Antibody side chains at the surface of PilZ

The target was the bacterial pilus assembly protein PilZ: MAEKRNINRYRKRLQLRFGENGPAHMAFTEDISESGLFIRTSRVYPPNTNLEIELLSIEDDELVNMKGVVMWAKAVPSALLRTAKKSGMGVKITNITSGEECYNKLLD

The starting antibody Fv, numbered sequentially along each chain, was: VH: QVQLVQSGAEVKKPGASVKVSCKASGYTKSPYSIHWVRQAPGQGLEWMGWIIFQLGTTNYAQKFQGRVTMTRDTSISTAYMELSRLRSDDTAVYYCARAIIFPLSPTNAGFTYWGQGTLVTVSS VL: DIQMTQSPSSLSASVGDRVTITCRASQSIDEELNWYQQKPGKAPKLLIYAAFLLRSGVPSRFSGSGSGTDFTLTISSLQPEDFATYYCQQDYSDPTTFGQGTKVEIK

Predicted starting complex, target first:
Amino acid sequence: MAEKRNINRYRKRLQLRFGENGPAHMAFTEDISESGLFIRTSRVYPPNTNLEIELLSIEDDELVNMKGVVMWAKAVPSALLRTAKKSGMGVKITNITSGEECYNKLLD
Amino acid sequence: QVQLVQSGAEVKKPGASVKVSCKASGYTKSPYSIHWVRQAPGQGLEWMGWIIFQLGTTNYAQKFQGRVTMTRDTSISTAYMELSRLRSDDTAVYYCARAIIFPLSPTNAGFTYWGQGTLVTVSS
Amino acid sequence: DIQMTQSPSSLSASVGDRVTITCRASQSIDEELNWYQQKPGKAPKLLIYAAFLLRSGVPSRFSGSGSGTDFTLTISSLQPEDFATYYCQQDYSDPTTFGQGTKVEIK
Repeated sequence: MAEKRNINRYRKRLQLRFGENGPAHMAFTEDISESGLFIRTSRVYPPNTNLEIELLSIEDDELVNMKGVVMWAKAVPSALLRTAKKSGMGVKITNITSGEECYNKLLD
Repeated sequence: QVQLVQSGAEVKKPGASVKVSCKASGYTKSPYSIHWVRQAPGQGLEWMGWIIFQLGTTNYAQKFQGRVTMTRDTSISTAYMELSRLRSDDTAVYYCARAIIFPLSPTNAGFTYWGQGTLVTVSS
Repeated sequence: DIQMTQSPSSLSASVGDRVTITCRASQSIDEELNWYQQKPGKAPKLLIYAAFLLRSGVPSRFSGSGSGTDFTLTISSLQPEDFATYYCQQDYSDPTTFGQGTKVEIK
């Protein structure tokens, strides 16, 4: 029988840069987990886009470098922004290239 | 924890030079910039420039081009700012401050650590 | 260069008051704005980065908001230790620039 794991999500707003061909765009996380990030941004990429990410832990004085893949994207056109809904992306972490210990500390 | 300790106060005559040091203690894995910011008595903060500590590359505010030199010695974790041809309006407290760099997008994070400041008085 | 204009230049307030300081950029800087607190004879201290993110150890009565050109620092209930000068700073582009400061004084 397959066993389902619960993935803990931590509400952490962290500064980051991200992009497909280098992490050129600034944004923020809404939450983080062992396996993923929710990135709040109007600059969304379609699902299956590979991203480069530089995540700042200002408290640890360290950048976490990672690669991810867009799992879902939600773009809210400006004509519909009269509600509080916000654009963003759910990103699965595919690799943490540096700063893995720092990232794990953020998962509290 | 990172701590920035600056050299002591200096009194200089117009036309002289001053070299202020900023020694970091504590370990940091990520690249960072050291910024120099001065504050004249009763005035606000004035940015002078930065040095990328790991690379030694610099960027100076236009106002200080030709008078300021920023250097570092990686073996003793120390940054330096030298200001030449001093004038009385260079009288200020000089701070060093540190920011983590996003290396592929050359903007800085906020200045998380500051030195205690170095008073430089220029009087004739 | 991007000019940062703070308002007001000074204010008087009592303990318990809500204090609001504004900062306006001469062009859009997205959310790349920091807030510092400085007490007399001391170095500035980073309170808020990226317009609204509190540094660890900063009391929750401090909050930041804004995007683009207009930014606000709010102290929801002023405490005795909050009487200081506050500076905004853009780090969107070189040269990084500071606002002229806002002195918060006891009434």

All structures and outcomes were computed rather than measured, so every statement about binding is a prediction drawn from a modeled interface.

The first mutant combined heavy I100→Y, S105→R and Y113→R with light L53→F, and was strongly disfavored by the calculation. Heavy I100 in CDR-H3 had packed against target L56, D61 and L63, and light L53 in CDR-L2 against target R13, Q15 and F28. The other two positions had only grazed the target. Aromatic rings may have crowded the aliphatic sites, but no reliable pose emerged to show this. The starting design remained the parent.

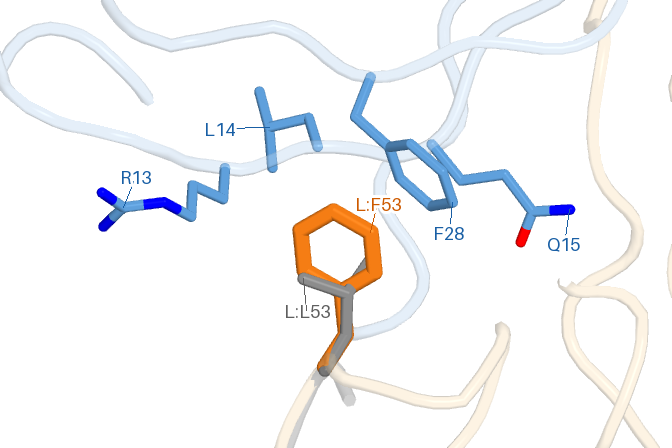
Light L53→F is overlaid on the parent's pose near target R13, L14, Q15 and F28, with the old side chain gray, the new one orange and target residues blue. Here and below, any dashes link polar atoms that lie close in one sampled model; the text goes by what most predictions agree on, which may be fewer bonds.

Heavy F102→Y with light R55→H was expected to be a much weaker binder. Heavy F102 had rested on target Q15, R17, E54, L56 and L63, while light R55 had only brushed target E59. A buried hydroxyl needs a hydrogen-bond partner, which tyrosine may have lacked here, though the mutant's placement was too uncertain to tell.

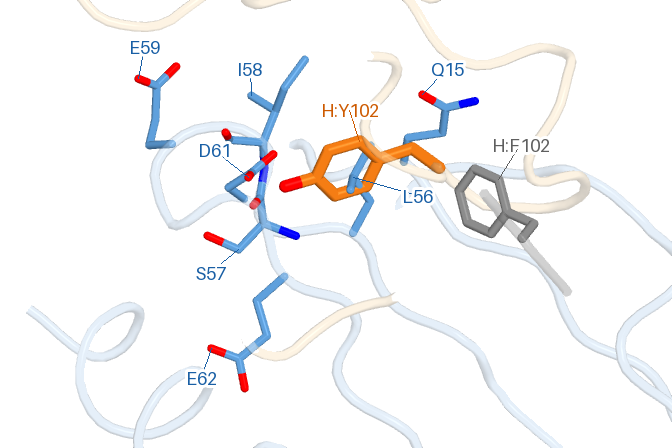
Heavy F102→Y is overlaid on the parent's pose, with target residues including Q15, L56 and D61.

Swapping heavy R98→Y, F102→L and T112→K together with light A50→T was predicted to weaken binding greatly. The swaps removed the charge behind heavy R98's salt bridge to target D61, along with the ring at heavy 102. They also enlarged heavy T112 and light A50, which had sat against target I58 and F28, respectively. Without a dependable pose, these effects could not be separated.

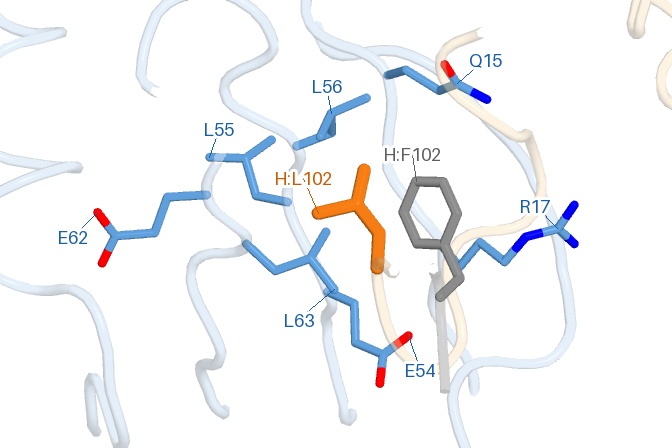
Heavy F102→L is overlaid on the parent's pose near target Q15, R17, E54, L56 and L63.

Heavy P103→H and S105→Y left predicted binding about the same. At heavy 103 in CDR-H3, packing on target E54 gave way to a backbone hydrogen bond with it. Heavy Y105 lay against target R17 and A24, which serine had scarcely reached. The new contacts brought no net gain, and the parent was kept.

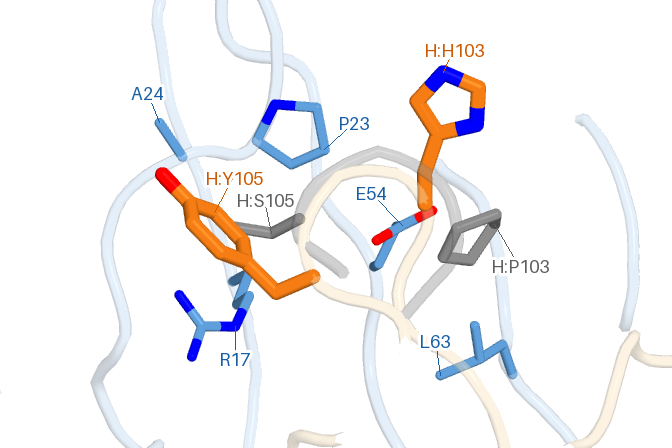
Heavy S105→Y and P103→H are shown with target R17, P23, A24, E54 and L63.

The pairing of heavy S30→H and light Y49→W was computed to be highly unfavorable. Heavy S30 in CDR-H1 had hydrogen-bonded to the backbone of target L63, and light Y49, a framework residue, had leaned on target I58. Both replacements were bulkier and may not have fitted, but the mutant could not be placed with confidence.

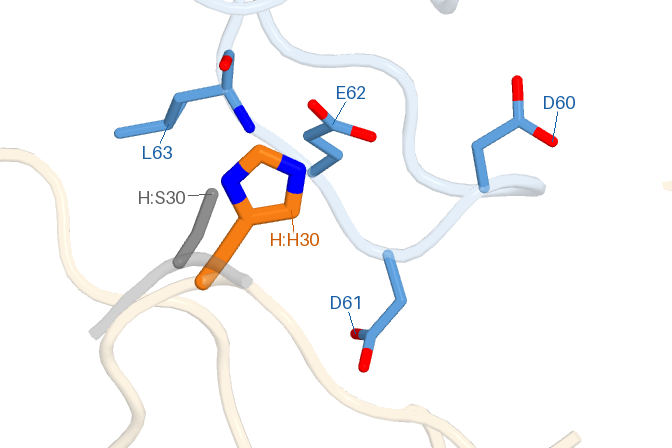
Heavy S30→H is overlaid on the parent's pose beside target D60, D61, E62 and L63.

A mutant carrying heavy R98→F and T112→D with light R55→F and S56→T was a far poorer predicted binder, again without a settled pose. Phenylalanine could not replace heavy R98's salt bridge to target D61, and heavy D112 would have brought negative charge toward an acidic stretch. The light swaps altered the residues facing target E59, where light S56 had made a backbone hydrogen bond.

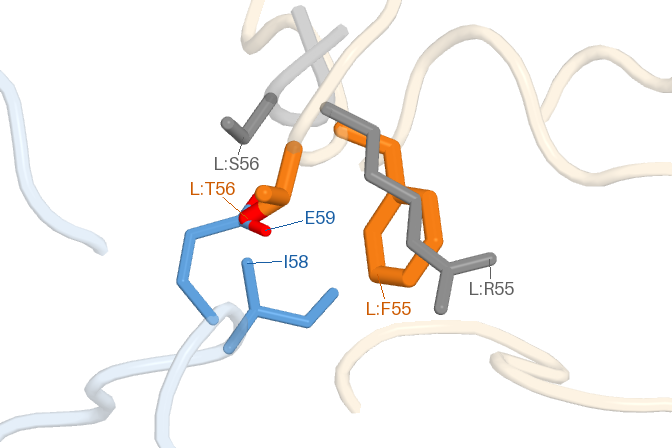
Light S56→T and R55→F are overlaid on the parent's pose near target I58 and E59.

Heavy T28→I with F102→M was heavily disfavored by the calculation. Isoleucine lacked the hydroxyl suited to heavy T28's hydrogen bond with target D61, and methionine exchanged a rigid, flat ring for a flexible chain. No trustworthy pose resulted. Tyrosine, leucine and methionine at heavy 102 had now all accompanied large predicted losses, suggesting a close fit for phenylalanine, although none was tested alone.

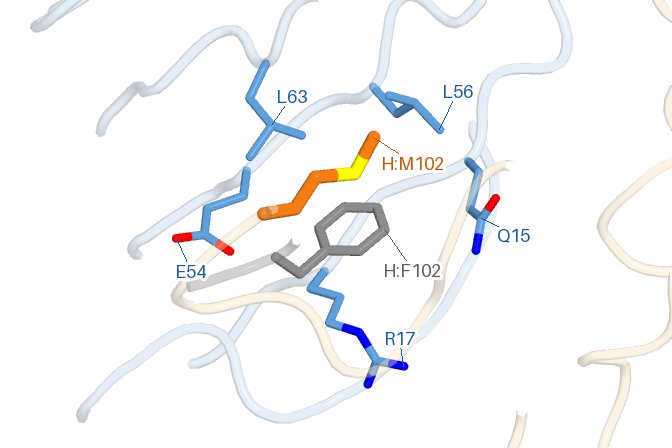
Heavy F102→M is overlaid on the parent's pose among target Q15, R17, E54, L56 and L63.

Light F52→I and S56→D, both in CDR-L2, were predicted to strengthen binding. Light I52 packed on target F28 as phenylalanine had. Light D56 kept the backbone hydrogen bond and packing with target E59, despite bringing like charges close. Nearby, light R55 gained a salt bridge to target E59 and packing on target I58, and light L53 reached target L14. The benefit may therefore have come through neighboring residues. This mutant became the parent.

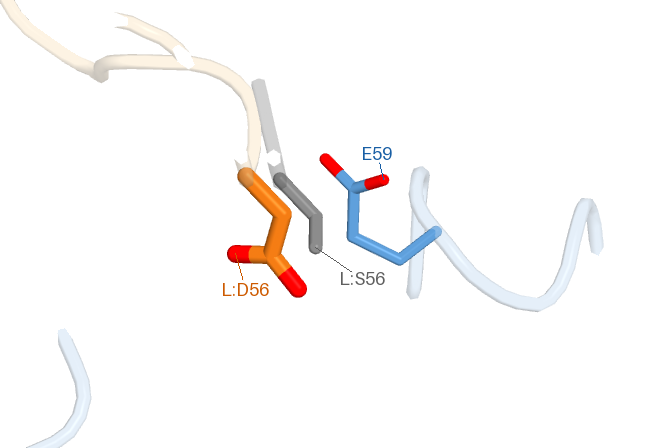
Light S56→D is shown beside target E59.

With heavy S30→F and T112→S, the design was expected to be a much weaker binder. Heavy T112 had made only marginal contact with target I58 in this parent, whereas heavy S30 had still bonded to the backbone of target L63. As with histidine, a ring at heavy 30 may have been too large so near the target backbone, but no reliable pose confirmed it.

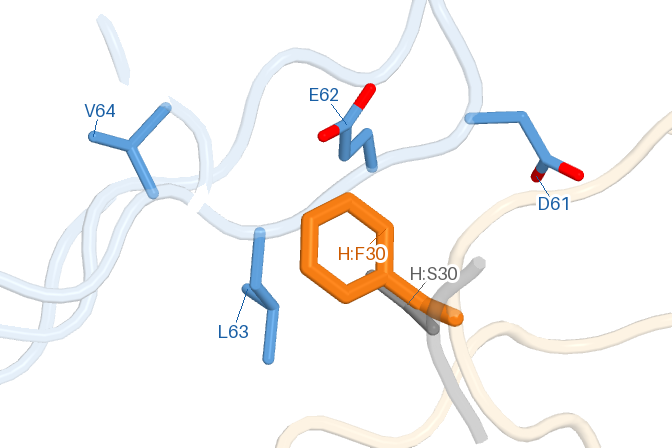
Heavy S30→F is overlaid on the parent's pose near target D61, E62, L63 and V64.

Heavy P103→A with light E31→Y was favored by the calculation. Proline had made little contact in this parent, but heavy A103 formed a backbone hydrogen bond to target E54, plausibly because replacing proline frees an amide NH. In CDR-L1, light Y31 covered target M26 as well as F28, a greasy patch better suited to a ring than to glutamate. Heavy K29 also gained packing on target E62, while heavy L104 lost it on target P23. Histidine at heavy 103 had made a backbone bond to the same residue without net benefit, which hinted that the tyrosine mattered. Both swaps were carried forward.

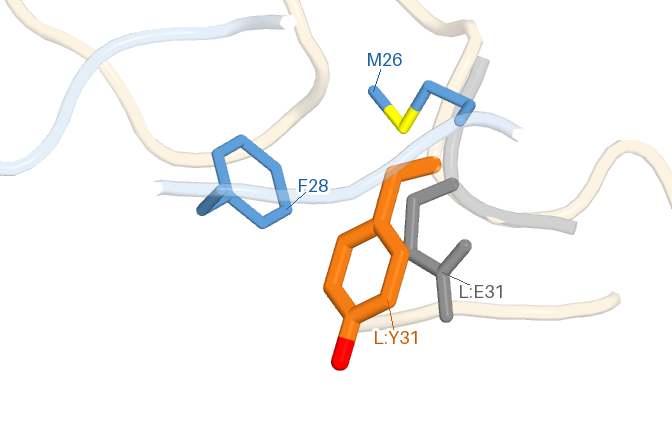
Light E31→Y is shown against target M26 and F28.

Light D30→G and Y49→D were computed to be strongly unfavorable. Light Y49 had packed on target L56 and I58, but aspartate made only glancing contact with target Q15 and L56. Light G30 lost a faint contact with target R43. The pose shifted, breaking the salt bridge and backbone hydrogen bond from light R55 and D56 to target E59, as well as heavy K29's packing on target E62. Putting a short, charged side chain against a hydrophobic patch was the likelier cause.

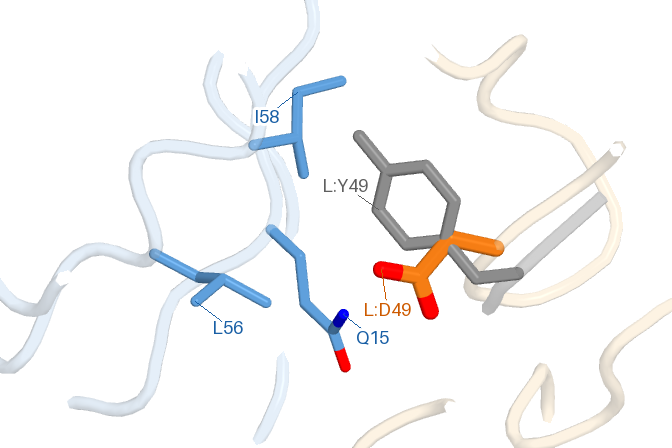
Light Y49→D is shown with target Q15, L56 and I58.

Heavy R98→N and T112→S, combined with light Y31→N and Y49→P, gave a far poorer predicted binder. The swaps removed the arginine paired with target D61 and the tyrosines covering target M26, F28, L56 and I58, and trimmed heavy T112 beside target I58. The mutant found no convincing pose, and no single swap could be blamed.

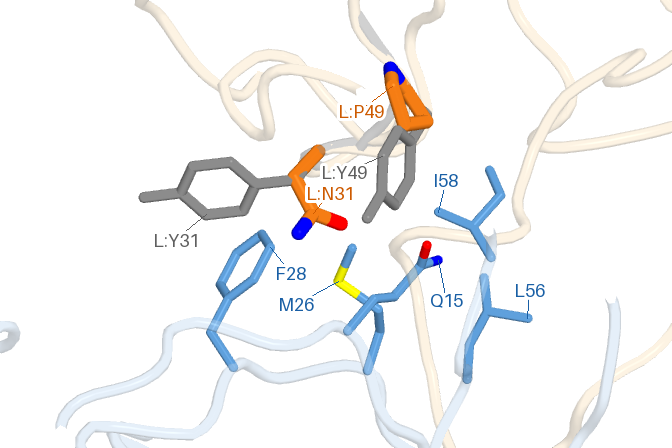
Light Y31→N and Y49→P are overlaid on the parent's pose near target Q15, M26, F28, L56 and I58.

Heavy K29→Y with light D91→S was computed to be roughly neutral. Heavy Y29 packed on target E62 just as lysine had, and light 91 in CDR-L3 made no lasting target contact before or after. Neither swap was kept.

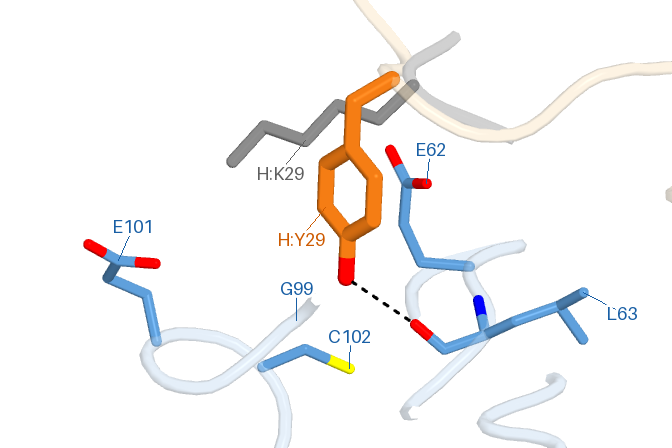
Heavy K29→Y is shown near target E62, L63, G99, E101 and C102.

Heavy N108→L together with light D56→S was predicted to weaken binding. Asparagine at heavy 108 had skimmed target Q15 and R17, and leucine made no steady contact. Light S56 still packed on and hydrogen-bonded to target E59, without the like-charge pairing, but light R55 lost its salt bridge to that residue and its packing on target I58. Those losses may have outweighed the relief of repulsion.

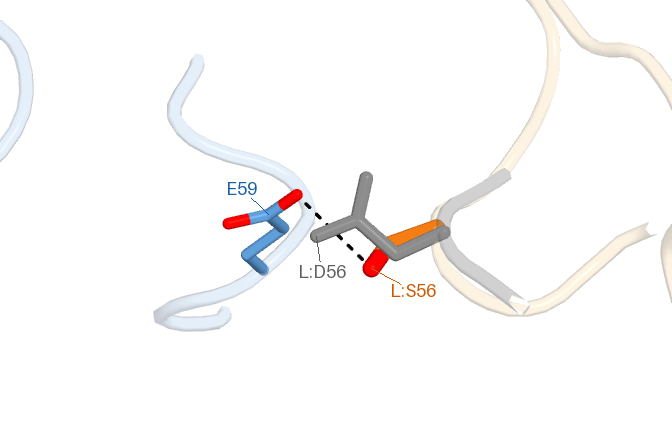
Light D56→S is shown next to target E59.

The combination of heavy K29→Y, I100→V and G110→P with light D56→S was expected to be a stronger binder. This time heavy Y29 packed across target E62, L63, G99 and the helix residue C102, and hydrogen-bonded to target E62 and the L63 backbone. Its CDR-H1 neighbors, heavy T28 and S30, also gained hydrogen bonds to target E62. Heavy V100 kept isoleucine's contacts with target D61 and L63, heavy P110 lightly touched target L56 and I58 where glycine had made no steady contact, and light S56 hydrogen-bonded to target E59.

In exchange, heavy F102 lost packing on target Q15 and L56, and light R55 on target I58. Because K29→Y and D56→S had each appeared earlier without a gain, the smaller valine or the rigid proline may have helped CDR-H1 settle against the target. All four swaps passed into the new parent.

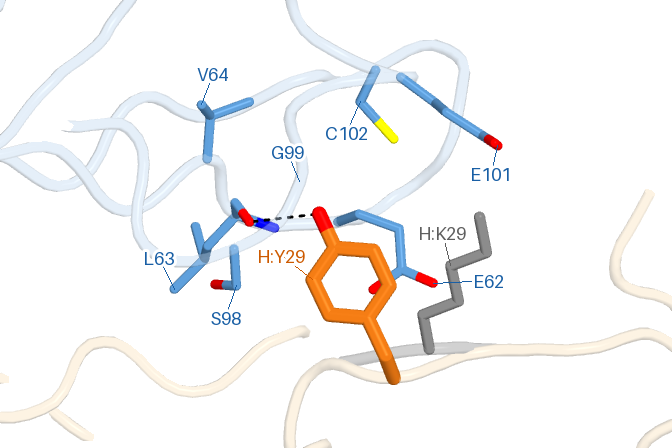
Heavy K29→Y is shown among target residues including E62, L63, G99 and C102.

Heavy N108→E and T112→R with light I52→L and L53→Q were sharply disfavored by the calculation. Heavy T112 had fitted against target I58 and hydrogen-bonded to target D61, leaving perhaps too little room for arginine. Light I52 had packed on target F28, and light L53 across target R13, L14, Q15 and F28, where glutamine would offer less hydrophobic surface. Heavy N108 had been peripheral. The pose was too uncertain to assign a cause.

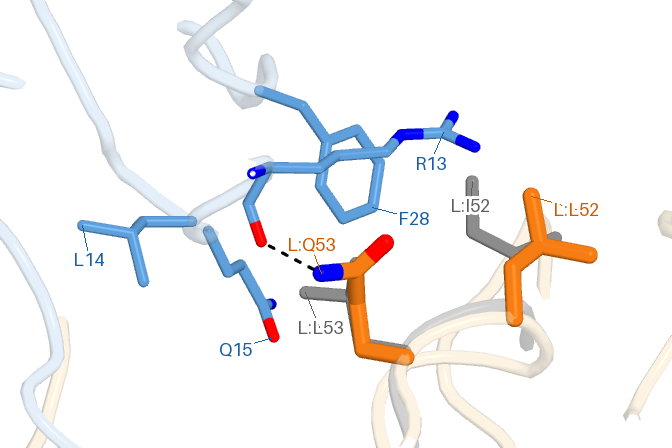
Light L53→Q and I52→L are overlaid on the parent's pose near target R13, L14, Q15 and F28.

Light E32→D and D91→S made an about equally good predicted binder. The shorter acid at light 32 preserved the salt bridge to target R17, and light 91 again had no steady contact. Heavy F102 gained packing on target Q15, L16 and L56, while heavy L104 lost it on target G22, P23 and A24, changes that may have canceled. The parent was retained.

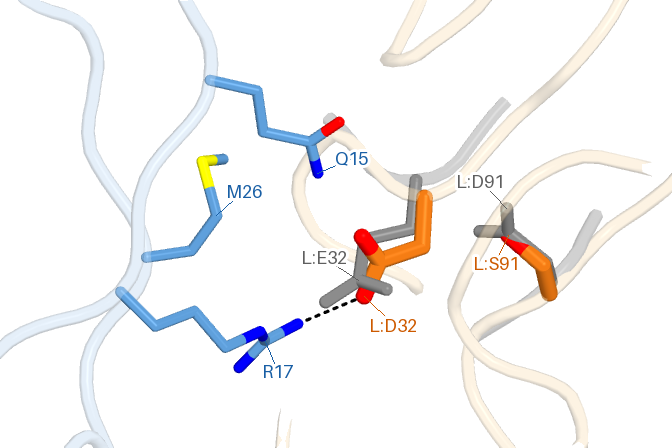
Light E32→D and D91→S are shown with target Q15, R17 and M26.

The best design overall carried heavy K29→Y, I100→V, P103→A and G110→P with light E31→Y and F52→I, light 56 having returned to serine. It was a far better predicted binder than the starting design, with a confidently modeled interface.

Its sequence was: VH: QVQLVQSGAEVKKPGASVKVSCKASGYTYSPYSIHWVRQAPGQGLEWMGWIIFQLGTTNYAQKFQGRVTMTRDTSISTAYMELSRLRSDDTAVYYCARAVIFALSPTNAPFTYWGQGTLVTVSS VL: DIQMTQSPSSLSASVGDRVTITCRASQSIDYELNWYQQKPGKAPKLLIYAAILLRSGVPSRFSGSGSGTDFTLTISSLQPEDFATYYCQQDYSDPTTFGQGTKVEIK

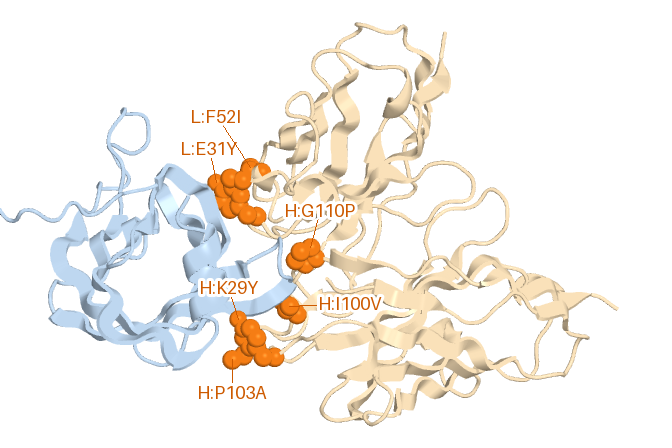
The final complex is shown with the target pale blue, the binder pale orange and side chains that differ from the start as orange spheres.

Since swaps always came in groups, the preferences at single positions remained inferences. Along target D61 to L63, the predictions favored arginine at heavy 98 for the salt bridge, small hydroxyl side chains at heavy 28, 30 and 112, and a branched aliphatic residue at heavy 100. Tyrosine at heavy 29 was favored in the company of heavy V100 and P110. Near target R17 and E54, they favored phenylalanine at heavy 102, alanine with a free backbone NH at heavy 103, and an acid of either length at light 32.

On the hydrophobic patches, the predictions favored tyrosine at light 49 over target L56 and I58, and light Y31, A50, I52 and L53 around target F28. Serine or aspartate could serve at light 56 beside target E59. The swaps to avoid were those seen only in strongly disfavored mutants, chiefly removing heavy R98 or F102, putting a ring at heavy 30 or a charge at heavy 112, and replacing light Y49 or L53.